A helical minibinder against an Achromobacter transcriptional regulator

A proline, its nonpolar ring set near the start of a helix, marked the binding site on this helix-turn-helix transcriptional regulator from Achromobacter. Around it lay mostly polar side chains, with several basic ones on a nearby helix.

Target sequence: MVTFGRRLRAARKNAKLTQAAAAKKAGMSQPTLSELENDTYPTSTFTTRLAHVYNVNARWLADGEGPMQTDAPAADSSASNNPAHLWPFSSRISPEAYEALDASTKEDIEDYVELKLSKAAGTPRKSHARKAREAA

The starting minibinder had 63 residues: SPRLSELERRLLIRRLRRIQARLRRSVAAQAADPEADEQDIANLRDYAERVVKETSEILRALA

Every structure and effect on binding described here was computed, and should be read as a plausible estimate rather than a measurement.

On the binder's first helix, Arg22, Ser26 and Gln30 made polar contacts, while Leu23 met the proline, target Pro31. In the loop, binder Asp33 and Glu35 paired with target Arg9. The second helix contributed Asp40, Asn43, Leu44 and Tyr47. Each new design was made from the current lead, the best so far, and only edits that improved on it were carried forward.

The first edit, L44I, replaced a leucine resting against target Gln30 and Pro31. Taken on its own, it appeared to disfavor predicted binding strongly. No reliable pose emerged, so the contacts offered no explanation; perhaps this particular interface had little margin for a change in side-chain shape.

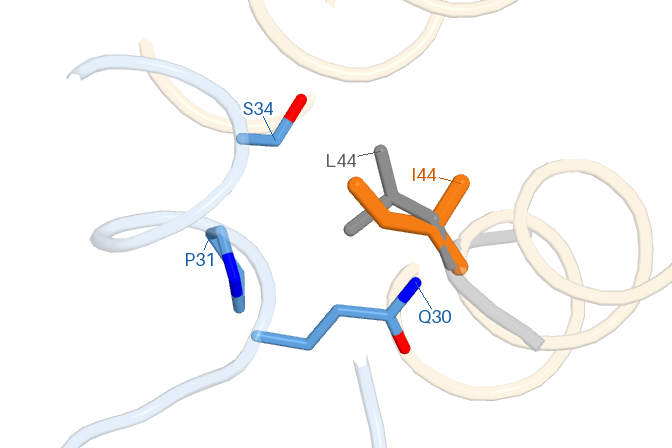
L44I, with the old side chain gray, the new one orange, and target Gln30, Pro31 and Ser34 blue. Dashes in these pictures mark polar contacts in a single prediction; the text goes by what most predictions agree on, which may be fewer bonds.

R22Q/N43L changed an arginine that hydrogen-bonded to target Thr32 and formed a salt bridge with target Glu35, and an asparagine lying against target Ala20. When introduced into this binder, the pair impaired modelled binding. In a shifted pose, Gln22 hydrogen-bonded to target Glu35, and Leu43 only grazed target Ala20 and Gln30. Either the lost charge pair or the looser packing could have been responsible.

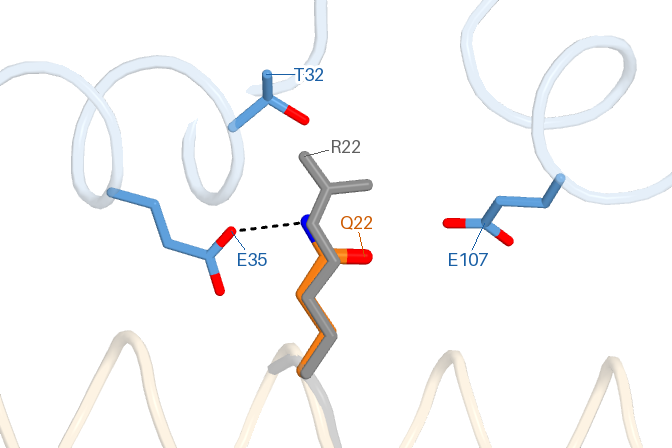
R22Q with target Thr32, Glu35 and Glu107.

L44N returned to the leucine on target Gln30 and Pro31. With this edit, computed binding came out far weaker than for the current lead. The binder could not be placed with confidence. A shorter, polar amide was probably a poor partner for the proline ring.

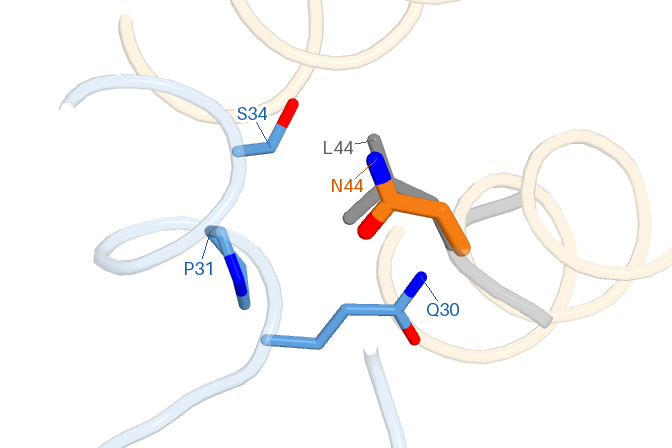
L44N with target Gln30, Pro31 and Ser34.

Q30N/Q39L shortened the binder glutamine that hydrogen-bonded to target Gln19 and Ser34, and replaced a second-helix glutamine that brushed target Thr18. The pair weakened predicted binding. The pose moved, Leu39 settled against target Thr18, and Asn30 kept only the bond to target Gln19. Asparagine may have been too short to reach both partners, though neither edit was tested alone.

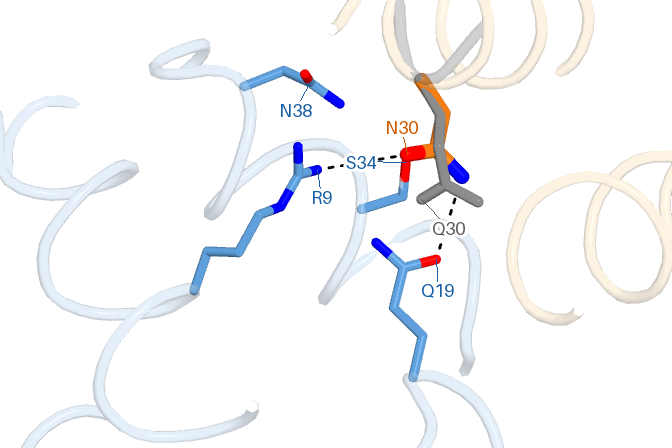
Q30N with target Arg9, Gln19, Ser34 and Asn38.

Q30K/Y47F altered the same bridging glutamine and the tyrosine lying on target Ser29 and Pro31. Taken together, the edits appeared to disfavor binding heavily in the prediction, which gave no dependable pose. Lysine cannot accept a hydrogen bond as glutamine can, and phenylalanine lacks tyrosine's hydroxyl; either difference might have mattered.

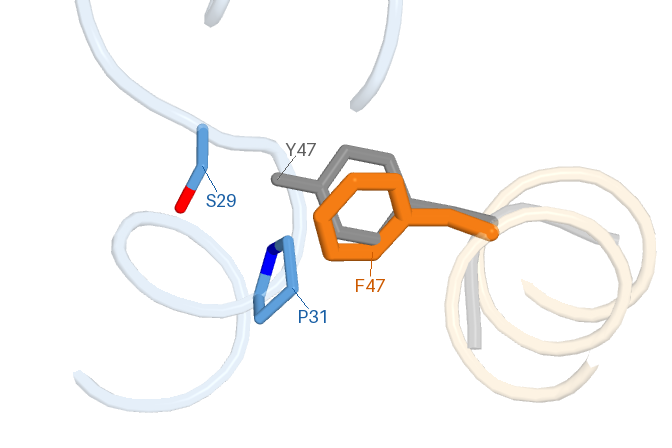
Y47F with target Ser29 and Pro31.

N43K put a long, positive side chain in place of the asparagine on target Ala20. Introduced into this binder, it impaired predicted binding. The binder shifted, leaving Lys43 in only slight contact with target Ala20 and Gln30, although binder Glu35 gained a salt bridge to target Arg6. Lysine probably fitted this spot less snugly.

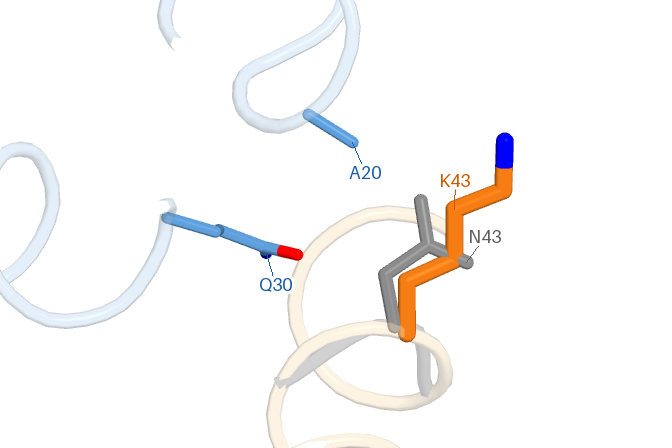
N43K with target Ala20 and Gln30.

N43D exchanged the same asparagine on target Ala20 for its acidic counterpart. With N43D, modelled binding came out stronger, and this design displaced the starting sequence as the current lead. The pose shifted, but Asp43 still lay against target Ala20. Its similar size presumably preserved the fit, although the contacts did not explain the gain.

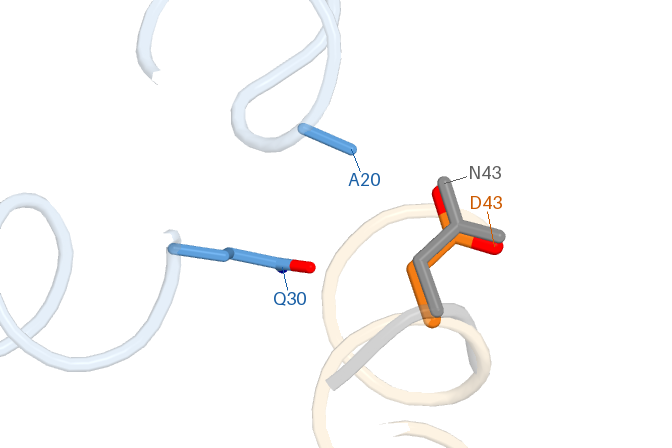
N43D with target Ala20 and Gln30.

A29R/T55S changed a first-helix alanine that scarcely reached target Asn38 and a second-helix threonine with no lasting target contact. The pair improved predicted binding, and both edits were kept. Arg29 lay along target Asn38 and hydrogen-bonded to its backbone and to target Thr40, while Ser55 found no partner. Longer reach at position 29 was a plausible cause, but the two edits were not separated.

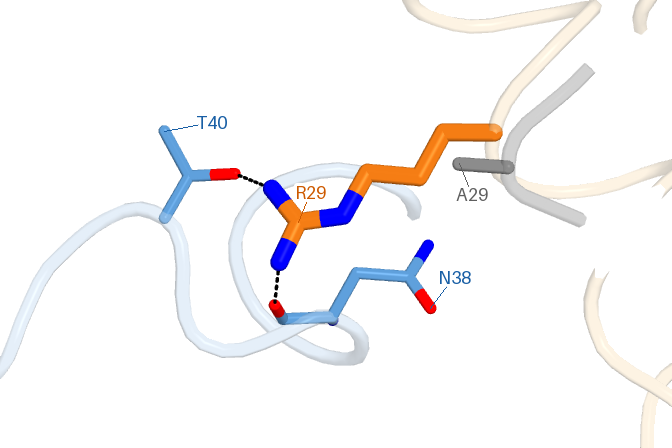
A29R with target Asn38 and Thr40.

S26V removed a first-helix hydroxyl that hydrogen-bonded to target Glu35. Taken on its own, the edit appeared to favor modelled binding, and it joined the current lead. Val26 nestled against target Pro31 and Glu35. Covering the proline ring was probably worth more than a hydrogen bond for which water could compete.

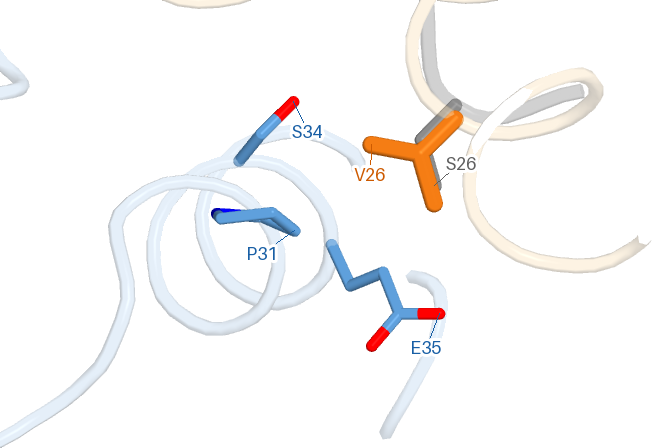
S26V with target Pro31, Ser34 and Glu35.

L11F enlarged a first-helix leucine that had no regular contact with the target. When introduced, it had no appreciable effect on predicted binding and was not kept. Phe11 also stayed clear of the target, which likely explained the result.

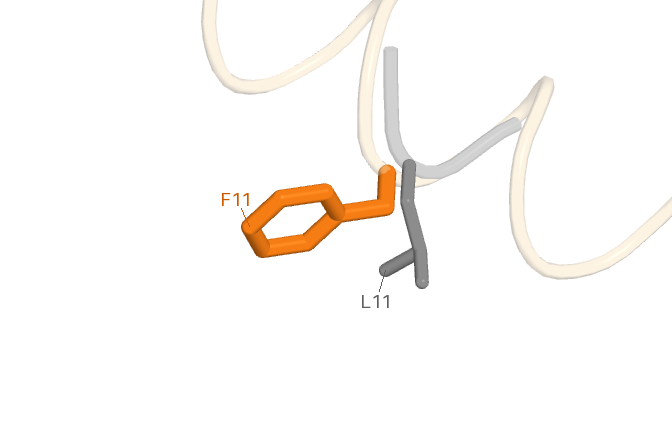
L11F, with no target residue near enough to draw.

D43N reversed the earlier edit beside target Ala20. With it, computed binding came out about equal to that of the current lead, which retained Asp43. Asparagine made the same contact, suggesting that in this background a compact shape mattered more than charge.

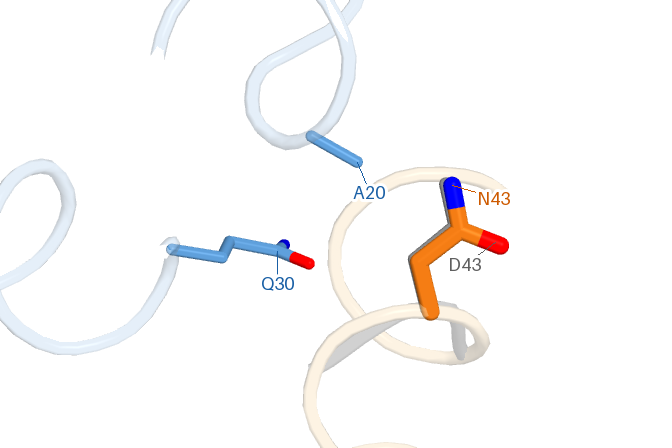
D43N with target Ala20 and Gln30.

D33Y/D40Q removed two binder carboxylates. Asp33 had paired with target Arg9. Asp40 had formed a salt bridge with target Arg12, rested on target Gln19 and hydrogen-bonded to its backbone, and used its own backbone to bond to target Gln30. The edits greatly weakened predicted binding. No trustworthy pose remained, probably because one or both charge pairs were needed.

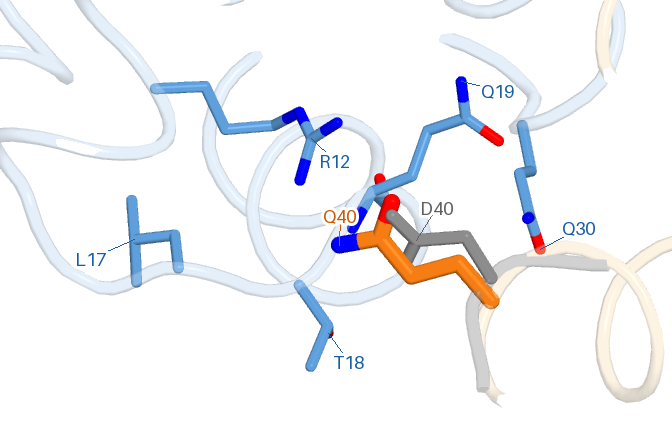
D40Q with target Arg12, Leu17, Thr18, Gln19 and Gln30.

E38A/V52I altered two second-helix residues, neither in sustained contact with the target. Taken together, they appeared binding-neutral in the model and were set aside. Ala38 and Ile52 likewise made no stable contact, so the interface was presumably undisturbed.

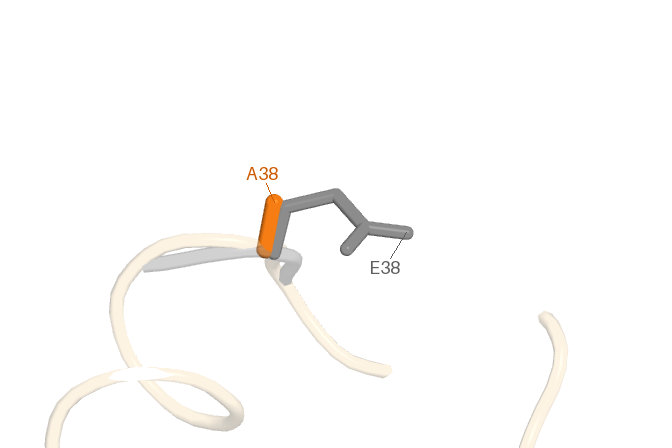
E38A, with no target residue near enough to draw.

L44I was then tried in the current lead, where the leucine still met target Gln30 and Pro31. Introduced into this binder, it left predicted binding about the same, and leucine stayed. Ile44 held both contacts. The edits gained since the first attempt may have steadied the interface enough to accept a differently branched side chain: the cost of an edit depended on its background.

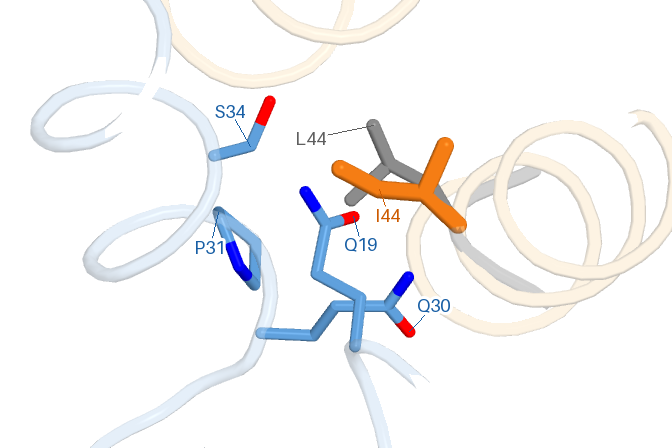
L44I with target Gln19, Gln30, Pro31 and Ser34.

R29T shortened the arginine that lay against target Asn38 and bonded to its backbone. With R29T, modelled binding came out about level with the current lead, which stood. Thr29 kept the packing without the hydrogen bond, and in a shifted pose binder Asp33 gained a salt bridge to target Arg6. The lost bond was apparently either minor or compensated.

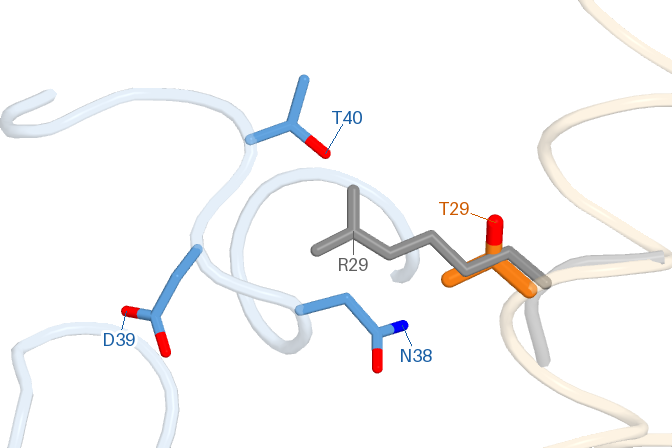
R29T with target Asn38, Asp39 and Thr40.

D40Q, now alone, replaced the aspartate that engaged target Arg12, Gln19 and Gln30. It weakened predicted binding severely, leaving no credible pose. This edit was thus enough for a large loss without D33Y. Longer and uncharged, glutamine probably could not reproduce aspartate's joint hold on the target's arginine and backbone.

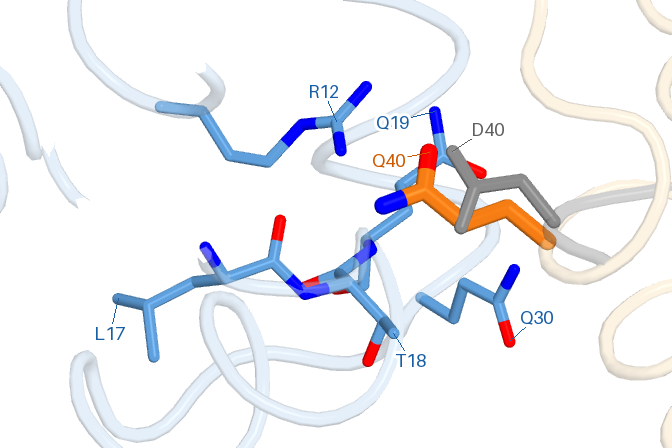
D40Q with target Arg12, Leu17, Thr18, Gln19 and Gln30.

R29Q put a neutral amide in place of the arginine bonded to the backbone of target Asn38. On its own, it appeared neutral for predicted binding and was not adopted. Gln29, like threonine, rested on that residue without the hydrogen bond, suggesting that simple contact sufficed.

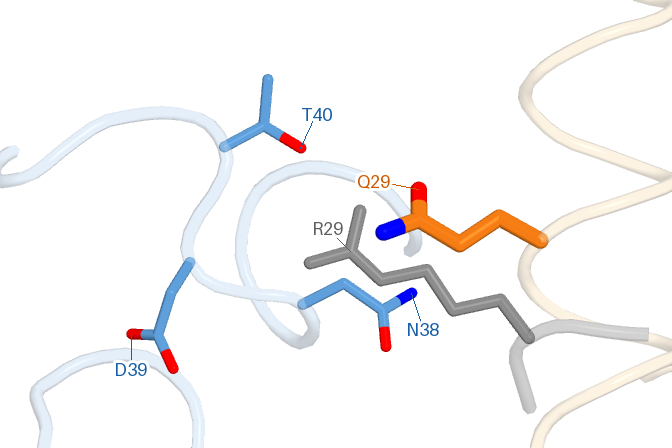
R29Q with target Asn38, Asp39 and Thr40.

R29Y/D40N changed both the arginine on target Asn38 and the aspartate paired with target Arg12. When introduced together, the edits sharply impaired computed binding. The pose moved, and Tyr29 made no lasting contact. Asn40 kept the hydrogen bonds to target Gln19 and Gln30 but lost the salt bridge, while binder Glu35 gained one to target Arg9. The missing charge at position 40 was a likely cause, in keeping with D40Q, though tyrosine may have contributed.

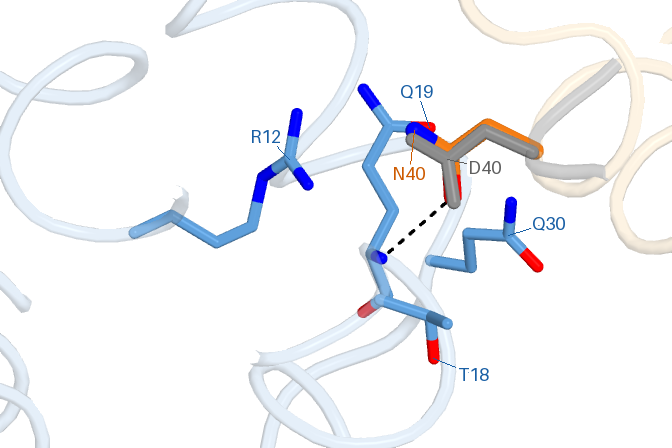
D40N with target Arg12, Thr18, Gln19 and Gln30.

The best design overall carried S26V/A29R/N43D/T55S. Its interface was confidently modelled, and it was predicted to bind far better than the starting design.

Final sequence: SPRLSELERRLLIRRLRRIQARLRRVVARQAADPEADEQDIADLRDYAERVVKESSEILRALA

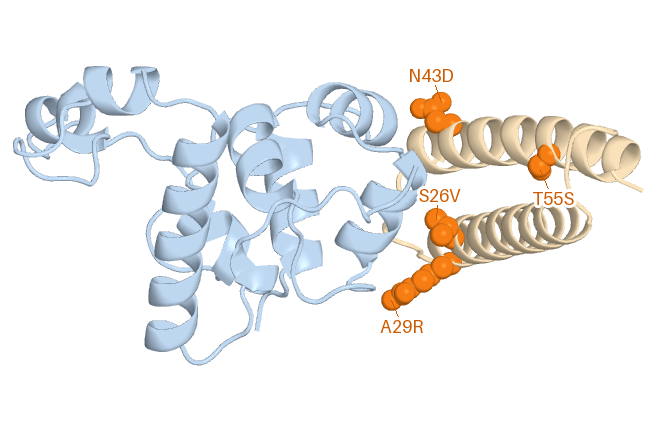
The final complex, with the target pale blue, the binder pale orange and the side chains that differ from the start as orange spheres.

The predictions favored a binder that surrounded target Pro31 with nonpolar surface, supplied here by Leu23, Val26, Leu44 and Tyr47. Valine served better than serine at binder position 26. Leucine was safest at 44, where isoleucine was tolerated only in the improved background and asparagine was very costly in the original one. Among polar contacts, the clearest preference was for binder Asp40 opposite target Arg12; every design with a neutral amide there fared far worse.

The predictions also favored a compact aspartate or asparagine at binder position 43, beside target Ala20, over lysine and possibly leucine. At position 29, arginine, glutamine and threonine all reached target Asn38 and served about equally. Binder Arg22, Gln30, Asp33 and Tyr47 seemed prudent to keep, although each was changed only alongside another edit. Edits at binder positions 11, 38 and 52, outside the interface, offered no predicted gain.